# Nanobody design against a DUF503 domain-containing protein

The target is a DUF503 domain-containing protein from Bacillota.

Target sequence: MIVGTAKIYLYANWVHSLKEKRMVIKSIIGKAKHRFNISIAEIENQDYHQSIVIGIACVSNSTRMANTVIQNVIEFIEENTEAVVEKVETEIL

Starting nanobody, numbered sequentially along the chain: QVQLVESGGGLVQAEGSLRLSCLVSGDIFSNYSAGWYRQAPGKQREFVARIFTSGRIKYADSVRGRFTISKDNSKKTLYLQMGSLQPEDTAVYYCRLLVTTIYWGQGTQVTVSS

In silico complex, binder last:
């Protein structure tokens, strides 16, 4: 059993409240869950307005497939938000 | 190891044009998302243009219709053709690759004078 994971670091420069942040995060997570069979959540920096850290996990039978899913999810997020993806940390378990 | 080398920046008058190049070297090849970002003094880095692995292209609203992103896989080079340049386009321009991790170039300065 292969588990692909990623931490996705985003910066949303227009966000000035936790309410606005929750709207951005809810939109990203909702769209990604609808499109992909993954676990996804905000995992860090919950108290920061502009810094968003989203974690994802997928189950796969190969490292190549896990990496493909991770790449597709990140590209989907970038297509569907104005927040800038500044850093990605991936780990295949 | 992946290296990104930008070139083509410089000083240009308003309404002028520049073409930026980003040479990709190292072991990573094909199946990457590639794009251009920029950072003006005192501002946060912002998205300019991206080509996804699917071949779809996205532009920032502020540059749509003026800038054209392209890539040549045989030359391992990403391009940004910038037209109708304005002083507000003055920034350091970075190329970026995404293949389950992010690689950034060192940046190339673009200055647009009035």
């Amino acid at each position: 059993m292969i588990v692909g994971t990623a931490k996705i670091y985003l910066y949303a420069n227009w966000v000035h409240s936790l309410k606005e942040k929750r709207m951005v995060i809810k939109s990203i997570i909702g769209k990604a869950k609808h499109r992909f069979n993954i676990s996804i959540a905000e995992i860090e920096n919950q108290d920061y307005h502009q810094s968003i850290v989203i974690g994802i996990a997928c189950v796969s039978n190969s490292t190549r497939m896990a990496n493909t899913v991770i790449q597709n999810v990140i590209e989907f997020i970038e297509e569907n938000t104005e927040a800038v993806v500044e850093k990605v940390e991936t780990e295949i378990l | 190891q992946v290296q990104l080398v930008e070139s083509g920046g410089g000083l240009v008058q308003a309404e002028g044009s520049l073409r930026l190049s980003c040479l990709v070297s190292g072991d990573i090849f094909s199946n990457y998302s590639a794009g251009w970002y920029r950072q003006a003094p005192g501002k946060q880095r912002e998205f300019v243009a991206r080509i996804f692995t699917s071949g779809r292209i996205k532009y920032a609203d502020s540059v749509r219709g003026r800038f054209t992103i392209s890539k040549d896989n045989s030359k391992k080079t990403l391009y940004l053709q910038m037209g109708s340049l304005q002083p507000e386009d003055t920034a350091v321009y970075y190329c970026r690759l995404l293949v389950t991790t992010i690689y950034w170039g060192q940046g190339t300065q673009v200055t647009v004078s009035s």

Every structure and effect on binding described here is a model's estimate, and none was measured.

## Trial 1: Leu98 to Trp

Leu98, in the binder's CDR3, packed against target Ile74 and hydrogen-bonded through its backbone to target Gln71. Swapping it for Trp was predicted to weaken binding, so the starting design remained the reference. The variant could not be placed reliably on the target, perhaps because the indole ring was too large for the space beside the target's helix.

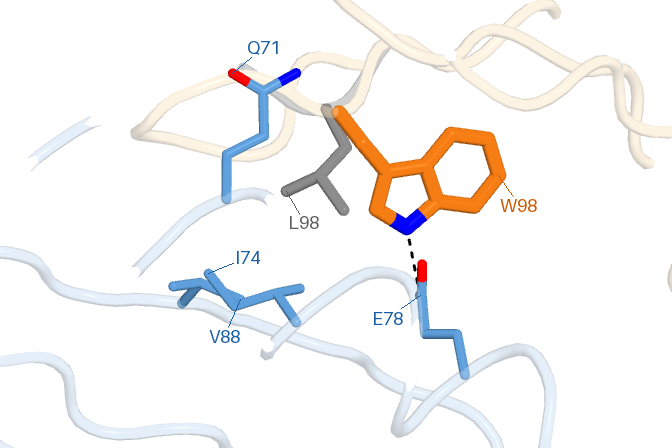
Leu98 to Trp near target Gln71, Ile74, Glu78 and Val88, with the old side chain gray, the new one orange and target residues blue. In every panel, a dashed line is a polar contact in that particular model; only those that persist from model to model count as bonds in the text.

## Trial 2: Phe52 to Tyr

In CDR2, Phe52 lay against target Glu75, Glu78 and Glu79. The Tyr variant came out ahead in the prediction and became the reference.

Tyr52 packed on Glu75 and Glu79. Elsewhere, binder Thr100 reached target Ile70, and binder Trp104 hydrogen-bonded to the backbone of target Glu86. A ring with a polar tip may suit this acidic surface, although the hydroxyl showed no hydrogen bond of its own.

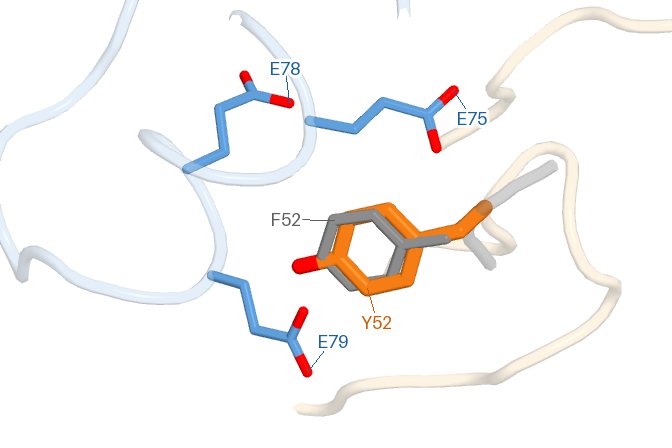
Phe52 to Tyr beside target Glu75, Glu78 and Glu79.

## Trial 3: Ser33 to Asn and Thr53 to Ser

Ser33 in CDR1 rested on target Glu75. Thr53 in CDR2 packed on target Gln71 and Glu75, hydrogen-bonding to the latter through both backbone and side chain. Together the swaps gave a predicted gain, and both were carried forward.

Asn33 kept the packing and hydrogen-bonded to target Glu78 and the Glu75 backbone, while Ser53 retained only a hydrogen bond to Glu75. Binder Ser54 gained a hydrogen bond to target Glu79, and binder Lys58 a salt bridge to target Glu82, though a few other contacts lapsed. The longer amide plausibly reached more acceptors, but neither swap was tested alone.

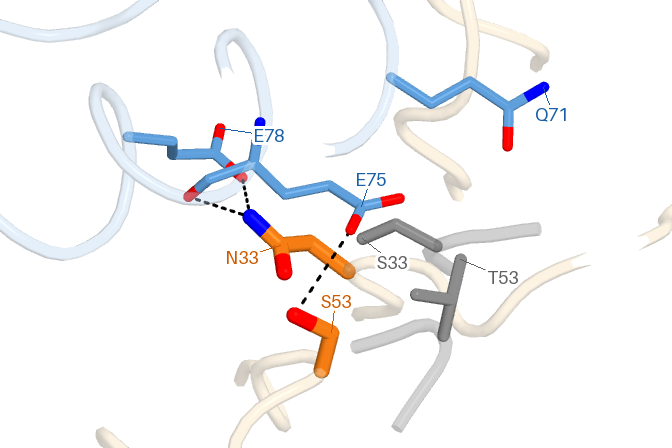
Ser33 to Asn and Thr53 to Ser, with target Gln71, Glu75 and Glu78.

## Trial 4: Thr101 to Arg

Thr101 in CDR3 made a hydrogen bond to the backbone of target Val88. Arg was predicted to improve binding and joined the reference. It only grazed Val88, so the contacts did not explain the result. Added positive charge near an acidic surface is one possibility.

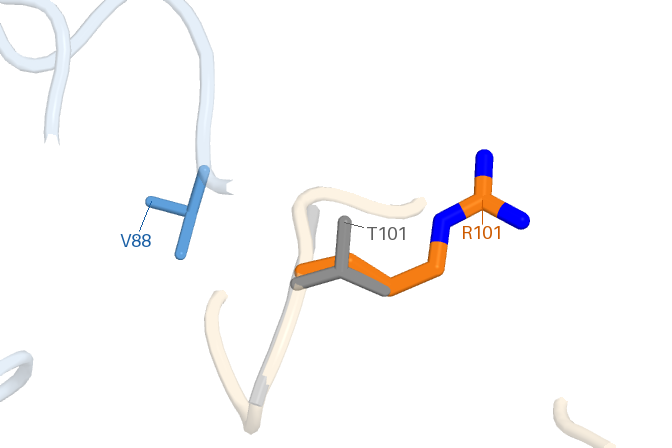
Thr101 to Arg next to target Val88.

## Trial 5: Asn31 to Asp

The backbone of Asn31, in CDR1, hydrogen-bonded to target Gln71. With Asp there, the design scored below the reference in the prediction and was set aside. The backbone bond survived, leaving no contact change to blame, but the new negative charge may have been repelled by the target's glutamates.

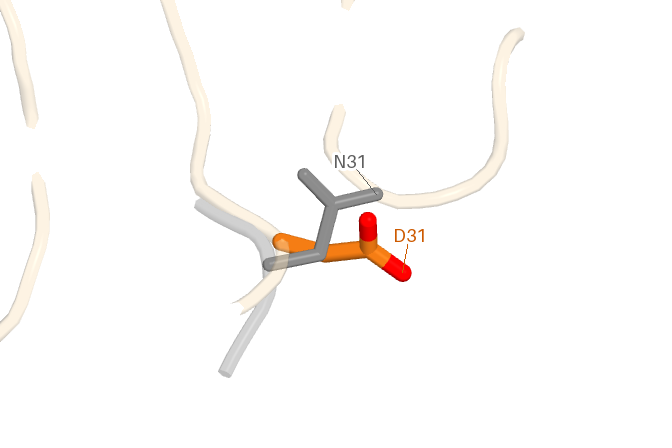
Asn31 to Asp, with no target residue close enough to be drawn.

## Trial 6: Leu98 to Phe

Binder Leu98 now packed on target Ile74 and Glu78. Replacing it with Phe brought a large predicted loss, and Leu stayed.

The ring touched target Gln71, Ile74, Glu75 and Val88, with a backbone hydrogen bond to Gln71, but the binder shifted. Its Ser30 lost a hydrogen bond to Gln71, and its Asn33 lost those to Glu75 and Glu78. As with Trp, aromatic bulk seemed to fit poorly, here gaining local contacts at the expense of CDR1.

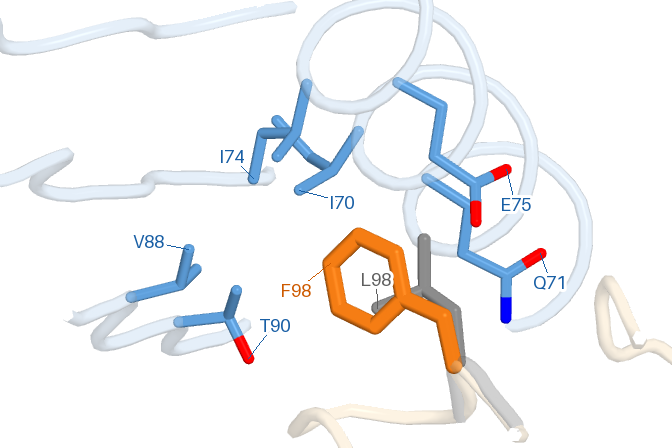
Leu98 to Phe, with the old binder laid onto the new pose, among target Ile70, Gln71, Ile74, Glu75, Val88 and Thr90.

## Trial 7: Asn33 to Asp

Binder Asn33 packed on target Glu75 and hydrogen-bonded to its backbone and to Glu78. The swap to Asp was predicted to impair binding severely and was dropped. No dependable binding position emerged. Asp has nearly the shape of Asn, but it replaces a hydrogen-bond donor with a negative charge, probably a poor match for the neighbouring glutamates.

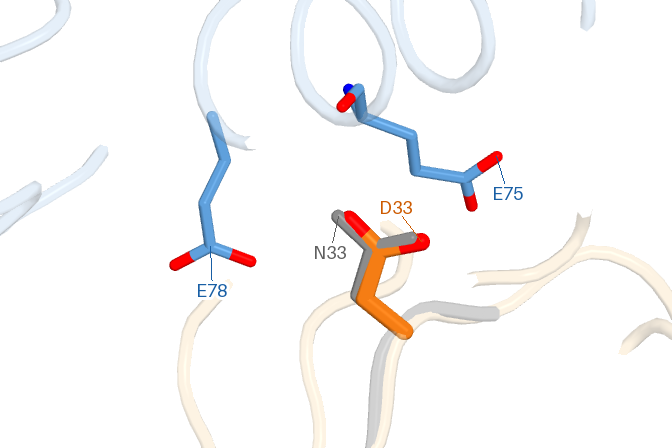
Asn33 to Asp, with the variant laid onto the earlier design's pose, beside target Glu75 and Glu78.

## Trial 8: Lys58 to Gly

Lys58 in CDR2 formed a salt bridge with Glu82, in a target loop. The Gly variant came out far behind in the prediction, so Lys was retained. The model could not settle on a placement. Gly removed the charge pair and may also have loosened the binder's backbone.

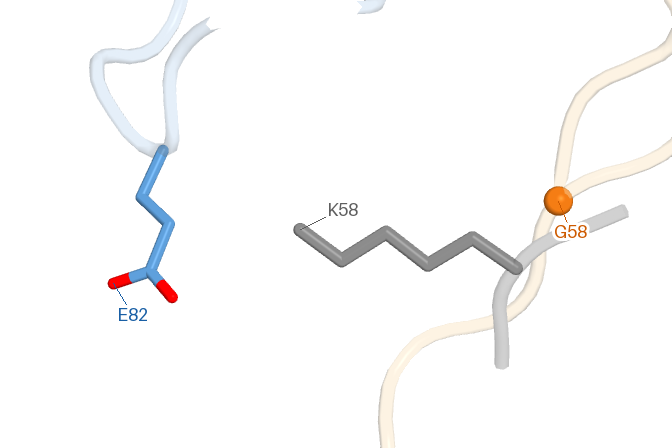
Lys58 to Gly opposite target Glu82.

## Trial 9: Thr100 to Leu

Thr100 in CDR3 touched Gln71 on the target's helix and Thr90 on its strand. Leu was predicted to strengthen binding, making this variant the reference.

Leu100 packed on target Asn67, Ile70, Gln71 and Thr90, and its backbone hydrogen-bonded to Gln71 and Thr90. Binder Phe29 also settled against target Asn67, Thr68 and Gln71, while binder Ser30 and Val99 let go of Gln71. The larger nonpolar side chain probably filled the space between helix and strand more completely.

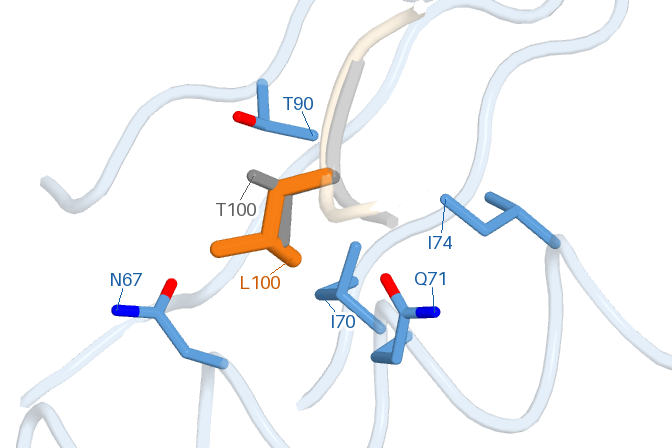
Thr100 to Leu among target Asn67, Ile70, Gln71, Ile74 and Thr90.

## Trial 10: Tyr52 to Ser

Binder Tyr52 lay on target Glu78 and Glu79. A steep predicted loss followed the swap to Ser, and the reference was unchanged.

Ser52 touched only Glu79. Despite small gains elsewhere, binder Asn33 lost its bond to the target Glu75 backbone, Ser54 its bond to target Glu79, and Phe29 its contact with target Thr68. A hydroxyl without the ring apparently could not support the surrounding contacts.

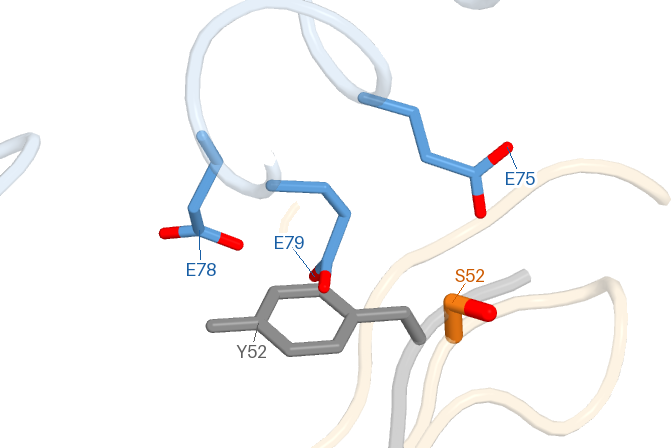
Tyr52 to Ser with target Glu75, Glu78 and Glu79.

## Trial 11: Lys58 to Tyr

Binder Lys58, still paired with target Glu82, was swapped for Tyr. The variant scored below the reference in the prediction and was not kept. Tyr58 found no lasting contact, and binder Arg50 stopped packing on target Glu78. Taken with the Gly result, this suggested that the positive charge mattered and bulk could not replace it.

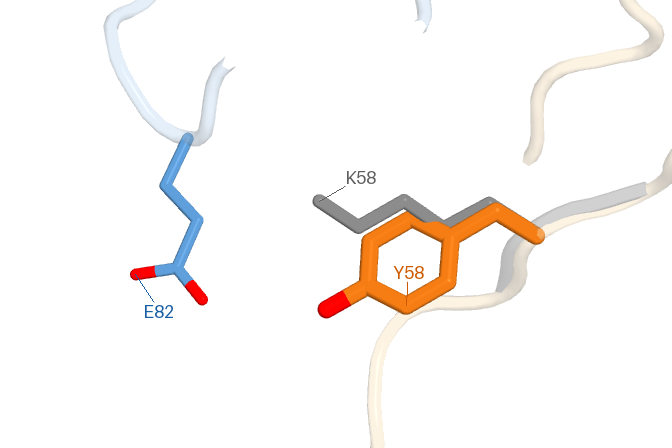
Lys58 to Tyr opposite target Glu82.

## Trial 12: Tyr52 to Thr

Binder Tyr52, whose ring rested on target Glu78 and Glu79, was changed to Thr. This was predicted to weaken binding sharply, and Tyr stayed. The variant had no reliable placement. Like Ser, Thr was probably too short to cover the glutamates.

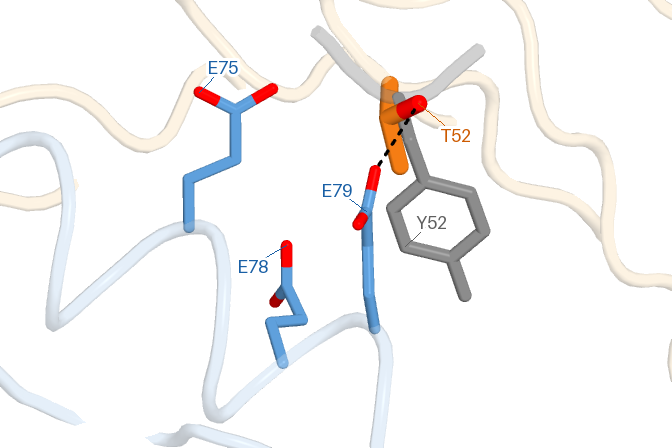
Tyr52 to Thr near target Glu75, Glu78 and Glu79.

## Trial 13: Leu98 to Gly and Leu100 to Met

Binder Leu98 packed on target Ile74, Glu78 and Val88, and Leu100 on target Asn67, Ile70, Gln71 and Thr90. Both backbones hydrogen-bonded to Gln71, and that of Leu100 also to Thr90. The double swap came out far behind in the prediction, so both leucines remained.

Gly98 made no stable contact, and Met100 kept the packing without the backbone bonds. The binder shifted, lifting its Phe29 off the helix and bringing framework residues onto target Tyr11, Val84 and Glu86. An empty space at position 98 was a plausible cause, but the two effects could not be separated.

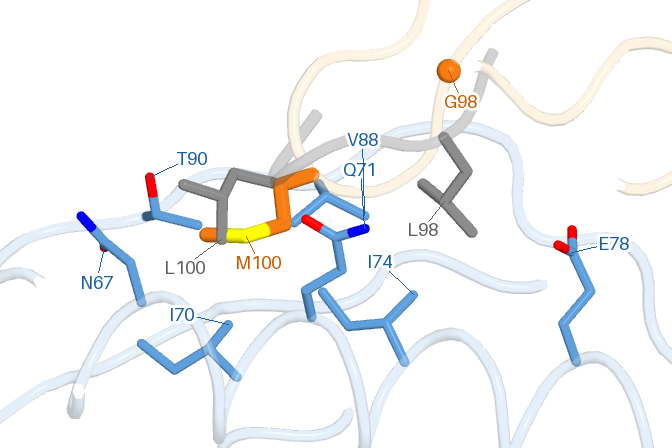
Leu98 to Gly and Leu100 to Met, with target Asn67, Ile70, Gln71, Ile74, Glu78, Val88 and Thr90.

## Trial 14: Leu100 to Arg

Binder Leu100 sat among target Asn67, Ile70, Gln71 and Thr90. Arg in its place was predicted to impair binding and was not adopted.

Arg100 hydrogen-bonded to Gln71 but lost the Ile70 contact and the backbone bonds. Binder Phe29 also left target Thr68, and binder Ile102 left target Lys87. This partly hydrophobic spot seemed to prefer a nonpolar side chain, however acidic the surface further along.

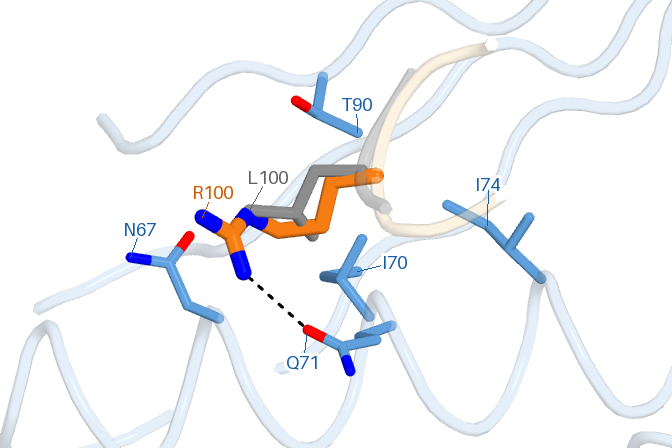
Leu100 to Arg among target Asn67, Ile70, Gln71, Ile74 and Thr90.

## Trial 15: Tyr52 to Phe

Binder Tyr52, packed on target Glu78 and Glu79, was returned to the original Phe. The result was a large predicted loss, and the reference kept Tyr.

Phe52 lay on target Glu75 and Glu79 instead. Binder Asn33 lost its bond to the Glu75 backbone, Ser54 its bond to Glu79, and Leu98 its packing on Glu78. Since Ser and Thr had also fared badly, ring and hydroxyl both seemed necessary, perhaps to seat this residue so that its neighbours could bond.

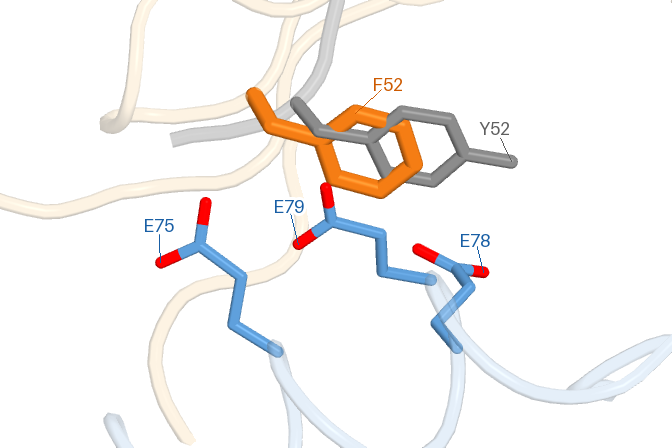
Tyr52 to Phe beside target Glu75, Glu78 and Glu79.

## Trial 16: Lys58 to Arg and Arg96 to Tyr

Binder Lys58 paired with target Glu82, while Arg96 in CDR3 formed a salt bridge with target Glu78 and a hydrogen bond to the target Val85 backbone. The combined swaps scored below the reference in the prediction, and neither was kept.

Arg58 preserved its salt bridge, whereas Tyr96 made only a hydrogen bond to Glu78. That pointed to position 96 as the likelier cause, although neither swap was isolated.

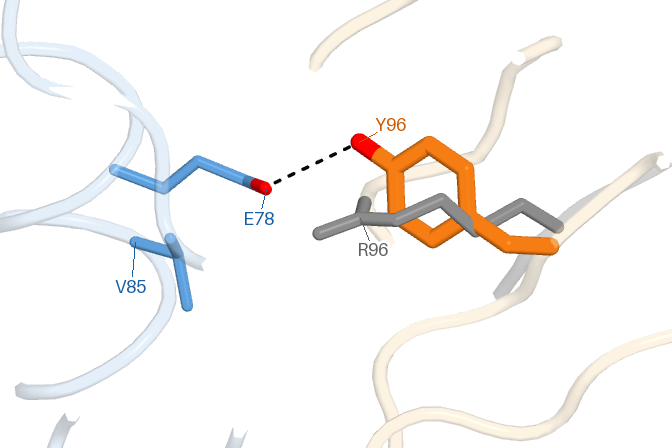
Arg96 to Tyr with target Glu78 and Val85.

## The best design and what the target favors

The best design came from trial 9 and carried Ser33 to Asn, Phe52 to Tyr, Thr53 to Ser, Thr100 to Leu and Thr101 to Arg. It came out far ahead of the start in the prediction, with a confidently modelled interface.

Final nanobody: QVQLVESGGGLVQAEGSLRLSCLVSGDIFSNYNAGWYRQAPGKQREFVARIYSSGRIKYADSVRGRFTISKDNSKKTLYLQMGSLQPEDTAVYYCRLLVLRIYWGQGTQVTVSS

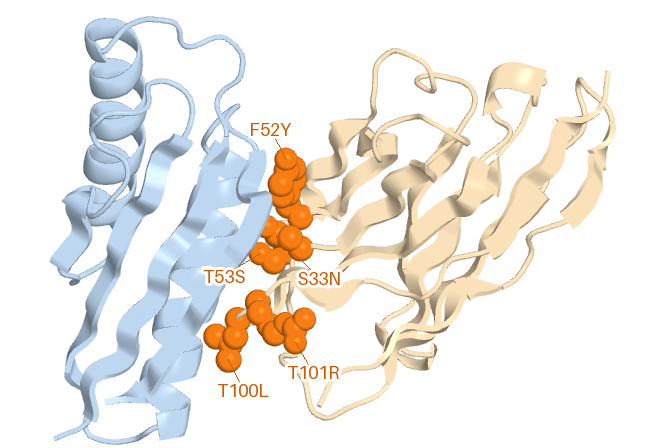
The final complex, with the target pale blue, the binder pale orange and the side chains that differ from the start as orange spheres.

Against target Glu75, Glu78, Glu79 and Glu82, the predictions favor hydrogen-bond donors and positive charges. Binder Asn31, Asn33, Ser53 and Ser54 supplied the hydrogen bonds, Arg96 and Lys58 the salt bridges, and Arg50 further packing on Glu78. At binder position 52, Tyr was preferred to every alternative tried.

Between the target's helix and strand, the predictions favor medium-sized aliphatic side chains: binder Leu98 on target Ile74 and Val88, and Leu100 on target Ile70 and Thr90, both with backbone bonds to target Gln71. Binder Phe29 on the helix and Ile102 along the strand flanked them. Arg was favored at binder position 101 despite little direct contact.

In the binder, the predictions argue against Asp at 31 or 33, aromatic rings at 98, Arg at 100, and small or purely nonpolar side chains at 52. They also argue against losing the charge at 58 and, less certainly, against removing the side chain at 98 or the charge at 96.